Target, the bacterial nitrogen regulatory protein P-II: MQMLVIVLNRIEKLNDLLLELSNNNIVTGTIIDSSGMAKTLVDFYPNSLLFGSLRTILGENRPFNKTIFIVLPDEKVPLAMECVRKVSSEINGENVGVMFTIPVNHFESLNIQGS

Starting binder, a nanobody numbered sequentially along its chain: EVQLVESGGGLVQPGGSLRLSCAASGRTFRLYAMAWFRQAPGQEREFVAGIILSDGRTLYADSVRGRFTNSRDNSKNTLYLQMNSLRAEDTAVYYCAAILFEVIGGGEDPHIYIYWGQGTLVTVSS

A model of the two together, with the target as the first chain:
Amino acid sequence: MQMLVIVLNRIEKLNDLLLELSNNNIVTGTIIDSSGMAKTLVDFYPNSLLFGSLRTILGENRPFNKTIFIVLPDEKVPLAMECVRKVSSEINGENVGVMFTIPVNHFESLNIQGS
Amino acid sequence: EVQLVESGGGLVQPGGSLRLSCAASGRTFRLYAMAWFRQAPGQEREFVAGIILSDGRTLYADSVRGRFTNSRDNSKNTLYLQMNSLRAEDTAVYYCAAILFEVIGGGEDPHIYIYWGQGTLVTVSS
């Protein structure tokens, strides 16, 4: 088992990513709102010359990002990463995001399946 | 392969009531949540109300809290929006939307919703 973590800075493509994952039967996962340290510094210090270049890098229309956690069997990880690559390749410009995997030593569902 | 069909829109006077329906069909057992959004001319889509399908928890936009009630009928896979005390500002096309993935925060963001209906027009006018 591994957890695929996707930090997507270009949220305009989030719907396409979720649809691509779903079309490949990757339908489990959790989405959270997130922000990077650079964005936090720009938001708290909007007039700072020190952080002026960070505003340029972040762009005016990308104030937030999303983080997606997907726990997967090892054999499904390459397929999930390919879904991310496919959608990412359709995005013009920079600052698309990052993805990485971490090993999951133990996994347990805490929800008793109801009827 | 989830289809959403809204109905129940129409013309209503200020202070009146209307009940919208969203019928879901296809592979609906995989859905995590459903929501209502609305869009007035020249505006972005705005979150109205949402429901978590596993436990029935609801969320409301501040602009509709206390006036609108979100509910569902599990036996028919239908989401309802009861709209009371309608105002001119409530005039919009109302959309039903659904998501497969769990969301912790940001459930009002339209970008997370995979499935959308075609919309139903609500006009609040004298």
């Amino acid at each position: 088992m591994q957890m695929l973590v996707i930090v997507l800075n270009r949220i305009e493509k989030l719907n396409d990513l979720l649809l691509e994952l779903s079309n490949n039967n990757i339908v489990t996962g959790t989405i959270i709102d997130s922000s990077g340290m650079a964005k936090t510094l720009v938001d708290f210090y909007p007039n700072s010359l020190l952080f002026g270049s960070l505003r340029t890098i972040l762009g005016e229309n990308r104030p937030f990002n999303k983080t997606i956690f997907i726990v997967l069997p090892d054999e499904k990880v390459p397929l999930a990463m390919e879904c991310v690559r496919k959608v990412s390749s359709e995005i013009n410009g920079e600052n698309v995001g990052v993805m990485f995997t971490i090993p999951v030593n133990h996994f347990e569902s805490l929800n008793i399946q109801g009827s | 392969e989830v289809q959403l069909v809204e109905s129940g829109g129409g013309l209503v006077q200020p202070g009146g009531s209307l009940r919208l329906s969203c019928a879901a069909s296809g592979r609906t057992f995989r859905l995590y949540a459903m929501a209502w959004f609305r869009q007035a001319p020249g505006q972005e889509r705005e979150f109205v109300a949402g429901i978590i399908l596993s436990d029935g928890r609801t969320l409301y936009a501040d602009s509709v809290r206390g006036r609108f009630t979100n509910s569902r009928d599990n036996s028919k896979n239908t989401l309802y929006l009861q709209m009371n005390s309608l105002r001119a500002e409530d005039t919009a096309v109302y959309y039903c939307a659904a998501i497969l993935f769990e969301v912790i925060g940001g459930g009002e963001d339209p970008h997370i919703y995979i499935y959308w209906g075609q919309g139903t027009l609500v006009t609040v006018s004298s």

All structures and effects on binding described here came from computational predictions of the complex, and none was measured.

## Mutant 1: Y113S

Y113S, in the binder's CDR3, came out behind the starting design, the first reference, in the prediction. Y113 had hydrogen-bonded to target N15 through its backbone, which serine could also do, so that contact did not explain the loss. The mutant could not be placed reliably on the target, and Y113 was kept.

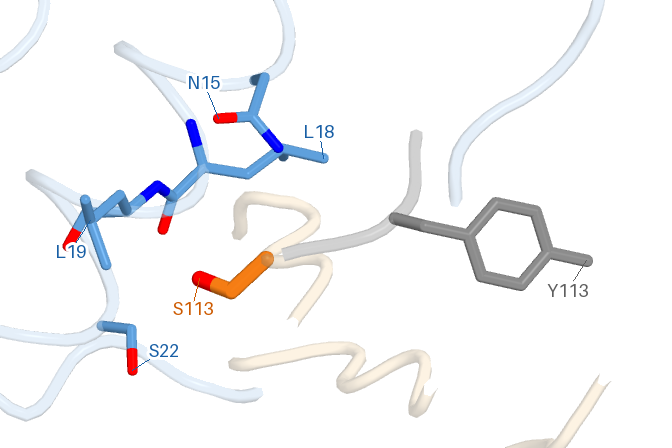
Y113S laid onto the reference pose, with the old side chain in gray, the new one in orange and target N15, L18, L19 and S22 in blue. In every panel, a dashed line is a polar contact in that particular model; the text counts only contacts that most of the models share.

## Mutant 2: F101V

Predicted binding was weaker with F101V. The CDR3 phenylalanine had lain against target L18, the I26 to G29 loop and I31, bridging a helix, a loop and a strand. No dependable pose emerged for valine, which was probably too short to span this largely nonpolar patch. The edit was dropped.

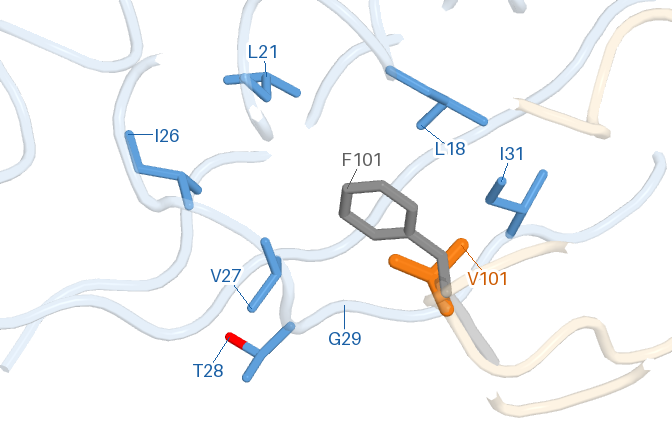
F101V beside target L18, L21, I26 to G29 and I31.

## Mutant 3: F101T+V103Y

The CDR3 pair F101T+V103Y fell behind the reference in the prediction. Threonine removed the broadly contacting ring at 101, while tyrosine added bulk where V103 had rested on target I31. Either could have spoiled the fit, but the mutant's position was uncertain and the effects could not be separated. Neither edit was kept.

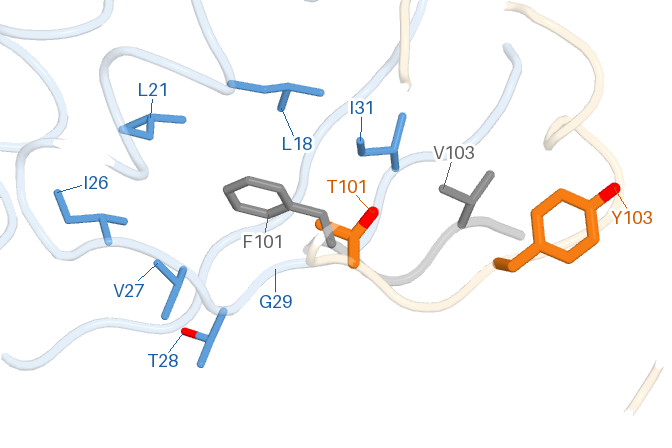
F101T+V103Y overlaid on the reference pose, near target L18, I26 to G29 and I31.

## Mutant 4: R30K

R30K, in CDR1, left predicted binding essentially unchanged. R30 had only grazed target N25 and V27, so exchanging one long, positive side chain for another plausibly mattered little. The lysine's own contacts could not be read with confidence, and the reference retained R30.

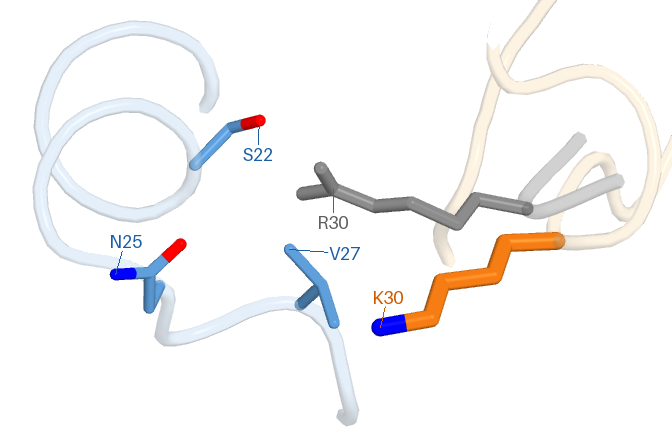
R30K with target S22, N25 and V27.

## Mutant 5: V103M+Y113R

Together, V103M+Y113R weakened predicted binding. In the reference CDR3, V103 had packed against target I31 and the Y113 backbone had bonded to target N15. The mutant gave no trustworthy pose for comparison. Both positions had featured in earlier losses, which might reflect a preference for compact valine at 103 or for tyrosine at 113, but neither edit could be blamed alone. Both were discarded.

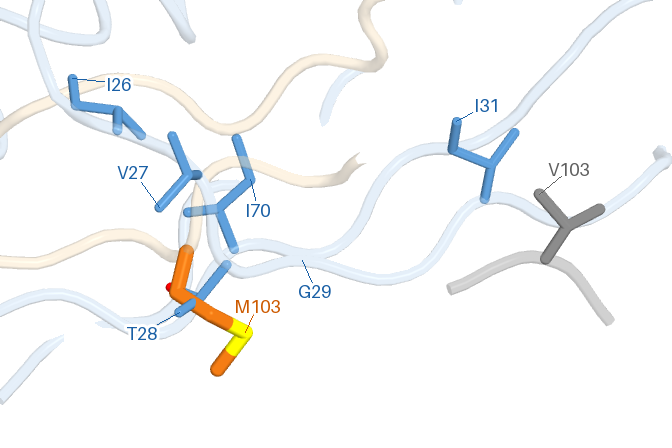
V103M superimposed on the reference pose, with target I26 to G29, I31 and I70.

## Mutant 6: F101Y

F101Y came out ahead in the prediction and became the reference. The ring kept its packing against target L18, V27, T28, G29 and I31, and the residue gained modelled hydrogen bonds to the target backbone at L18, S22 and I26. Tyrosine differs from phenylalanine only by a hydroxyl, so the gain probably came from reaching main-chain polar groups while preserving the aromatic surface that valine and threonine had lacked.

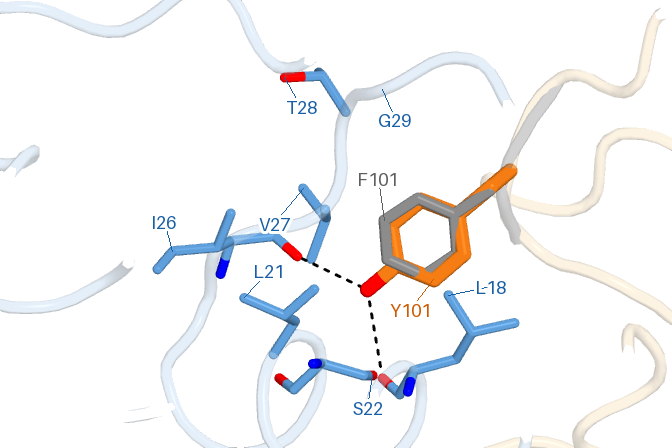
F101Y among target L18, L21, S22 and I26 to G29.

## Mutant 7: E102G

Added to the F101Y reference, E102G gave weaker predicted binding. E102 in CDR3 had paired its backbone with those of target G29 and I31, and had both hydrogen-bonded to and packed against target T30. The mutant's placement was unresolved. Glycine can still form backbone bonds, but it probably gave up the side-chain contact and loosened a segment that needed to lie extended along the target strand. E102 stayed.

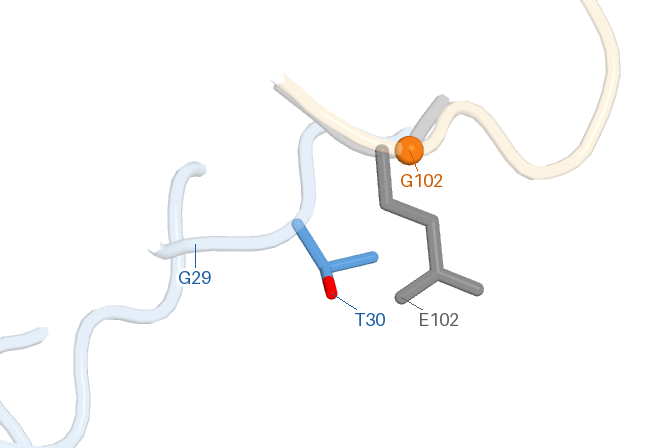
E102G next to target G29 and T30.

## Mutant 8: I99V+L100I

Predicted binding was stronger with I99V+L100I, and both CDR3 edits joined F101Y in the reference. I99 had brushed target I31, whereas V99 made no consistent target contact. I100 leaned on target V27 just as L100 had. These contacts did not explain the gain. A subtle change in loop shape was possible, but neither edit was tested alone.

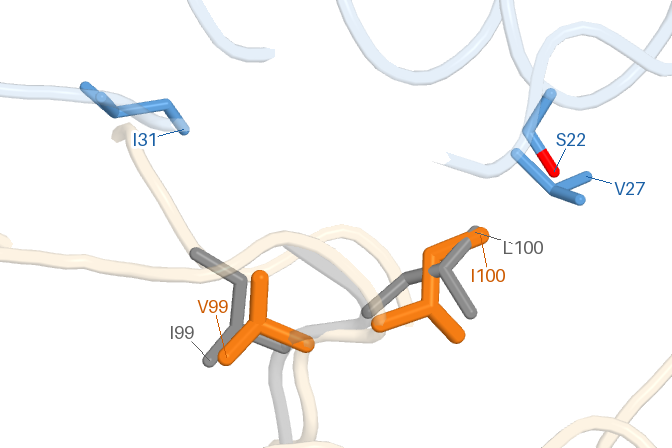
I99V+L100I with target S22, V27 and I31.

## Mutant 9: D109T

D109T put the mutant far behind the reference in the prediction. D109, in CDR3, had formed a salt bridge with K66 on a target strand, which neutral threonine cannot reproduce. Loss of that charge pair was the likeliest cause, although no reliable pose was available to confirm it. The edit was rejected.

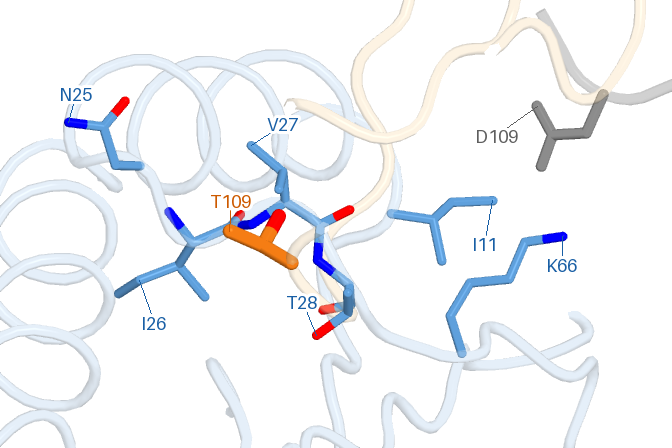
D109T laid onto the reference pose, with target I11, N25 to T28 and K66.

## Mutant 10: D109E+Y115H

With D109E+Y115H, predicted binding was much weaker. Glutamate preserved the charge that had paired with target K66 but lengthened the side chain, while histidine replaced a CDR3 tyrosine that had only skimmed target S22. The complex was too uncertain to show new contacts. The salt bridge may have depended on aspartate's shorter reach, though Y115H could also have contributed. Neither edit was carried forward.

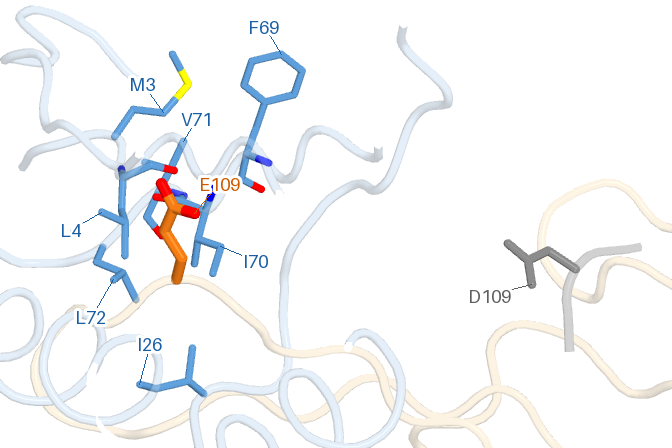
D109E overlaid on the reference pose, with target M3, L4, I26 and F69 to L72.

## Mutant 11: I114F

The prediction placed I114F far behind the reference. This CDR3 isoleucine had sat against L18 and L19 on a target helix, and the mutant found no convincing pose. Phenylalanine is also hydrophobic, so the trouble was more likely shape, with a broad, rigid ring fitting poorly against the two leucines. The edit was set aside.

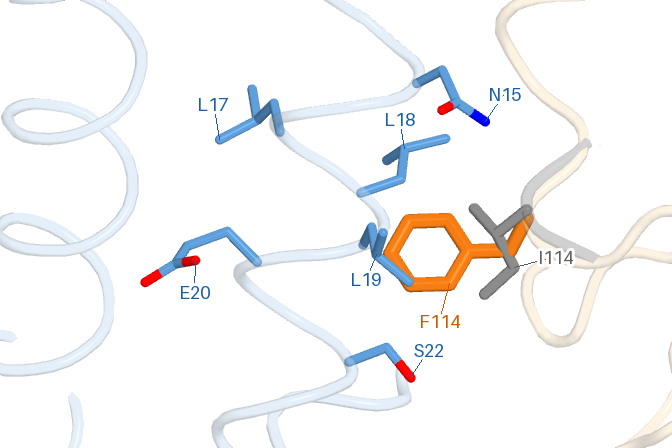
I114F superimposed on the reference pose, near target N15, L18, L19 and S22.

## Mutant 12: I112N

I112N, in CDR3, weakened predicted binding. I112 had made only glancing contact with target L14, L18 and K66, and N112 gained a hydrogen bond to that lysine. Elsewhere, however, binder H111 lost its backbone bond to target N15, and binder D109 came close to the similarly negative target D33. These costs appeared to outweigh the new bond, a reason to judge an edit by the whole interface. I112 was retained.

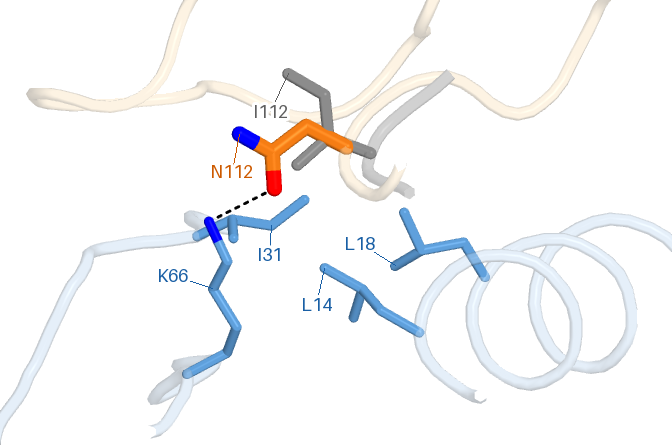
I112N with target L14, L18, I31 and K66.

## Mutant 13: G105A

G105A came out far behind in the prediction. G105 had made only marginal contact with target D33, and the mutant could not be positioned with confidence, so the contacts did not account for so large a loss. Glycine allows backbone angles and close approaches that even a methyl group can hinder, and CDR3 may have needed that freedom here. The reference was unchanged.

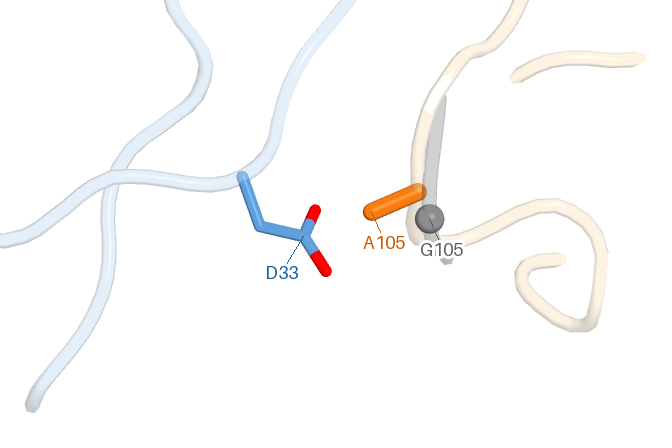
G105A beside target D33.

## Mutant 14: H111E

Predicted binding became much weaker with H111E. The CDR3 histidine had nestled against target I11, E12 and L14, with a backbone-to-backbone bond to target N15. The glutamate's contacts remained undetermined, but it plausibly sacrificed the ring's packing and brought a negative charge near target E12. H111 was kept.

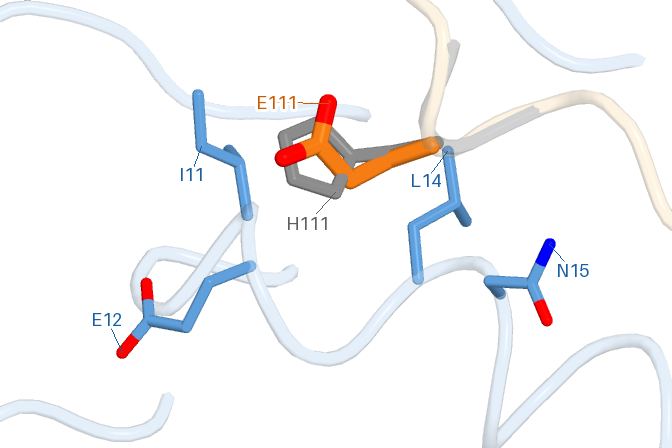
H111E with target I11, E12, L14 and N15.

## Mutant 15: I114M

I114M strengthened predicted binding and was added to the reference, alongside I99V+L100I+F101Y. Like isoleucine, methionine packed against target L18 and L19. Neighbouring binder Y115 gained packing on target L19, while binder Y113 lost its backbone bond to target N15. The flexible, unbranched side chain may have adapted to the helix as phenylalanine could not, allowing enough extra nonpolar contact to outweigh the lost bond.

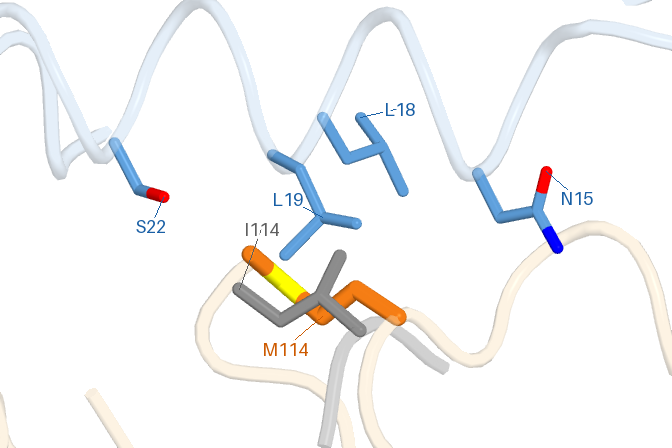
I114M near target N15, L18, L19 and S22.

## Mutant 16: M114Y

Against the updated reference, M114Y fell far behind in the prediction. Methionine had rested on target L18 and L19, whereas tyrosine yielded no credible arrangement of the complex. The result echoed I114F and suggested that this helical surface suited aliphatic side chains better than aromatic rings. M114 stayed.

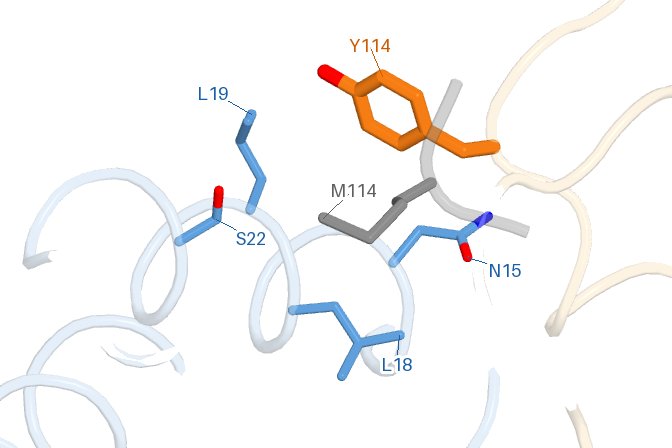
M114Y with target N15, L18, L19 and S22.

## Mutant 17: I104W+M114S

The CDR3 combination I104W+M114S made predicted binding much weaker. W104 kept the contacts of I104, packing against target T30 and I32 and pairing its backbone with target I31. S114, however, scarcely reached target N15, L18 and L19, and the binder shifted on the target. Lost hydrophobic packing at 114 was the more visible explanation, but the bulky tryptophan could also have driven the shift. Both edits were dropped.

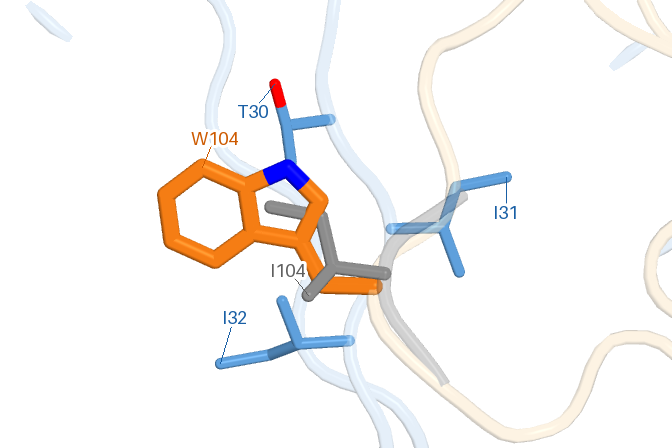
I104W against target T30, I31 and I32.

## Mutant 18: G106V

G106V came out far behind in the prediction and was not kept. G106 had only lightly touched target D33 and K66, and the mutant's binding position was unclear. As with the adjacent G105, the loss more probably reflected CDR3 conformation or crowding than a lost contact, since branched valine restricts the backbone and needs much more room.

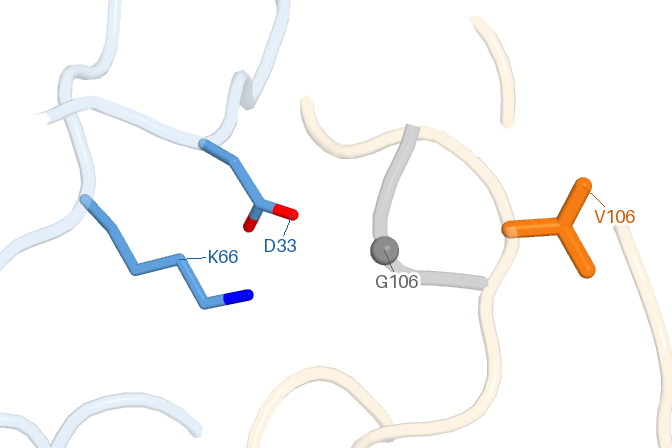
G106V laid onto the reference pose, near target D33 and K66.

## Final design

The best design overall was mutant 15, carrying I99V+L100I+F101Y+I114M. It came out far ahead of the starting design in the prediction, although its interface was modelled with only moderate confidence.

Final sequence: EVQLVESGGGLVQPGGSLRLSCAASGRTFRLYAMAWFRQAPGQEREFVAGIILSDGRTLYADSVRGRFTNSRDNSKNTLYLQMNSLRAEDTAVYYCAAVIYEVIGGGEDPHIYMYWGQGTLVTVSS

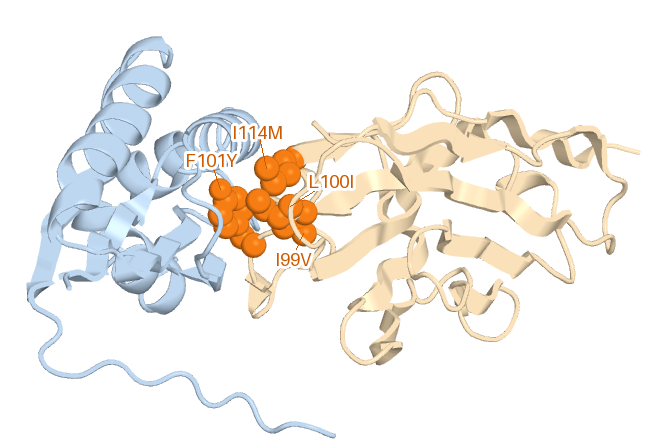
The whole final complex, with the target in pale blue, the binder in pale orange and the side chains changed by I99V+L100I+F101Y+I114M as orange spheres.

## What this target wants from a binder

The predictions favored an interface carried almost entirely by CDR3. At binder position 101 they preferred tyrosine, whose ring covered target L18, V27 to G29 and I31 while its hydroxyl could reach the target backbone. Binder E102, V103 and I104 followed target G29 to I32, combining backbone pairing with side-chain packing. Binder I100 and the CDR1 residue F29 supplied nonpolar contact with target V27.

Further along CDR3, the predictions favored aspartate at 109 opposite target K66, and histidine at 111 against target I11 and L14, with its backbone bonded to target N15. At 114 they favored an aliphatic side chain, with methionine the best of those tried, lying on target L18 and L19 and supported by binder Y115.

The predictions argued most strongly against aromatic rings at binder position 114, removing the charge at 109, placing an acid at 111 and replacing G105 or G106, slight as the glycines' contacts were. Smaller side chains at 101, 102 and 113 also fared worse, as did asparagine at 112 despite its new hydrogen bond. Larger residues at 103 or 104, glutamate at 109, serine at 114 and histidine at 115 appeared only in losing pairs, so the case against each was less certain.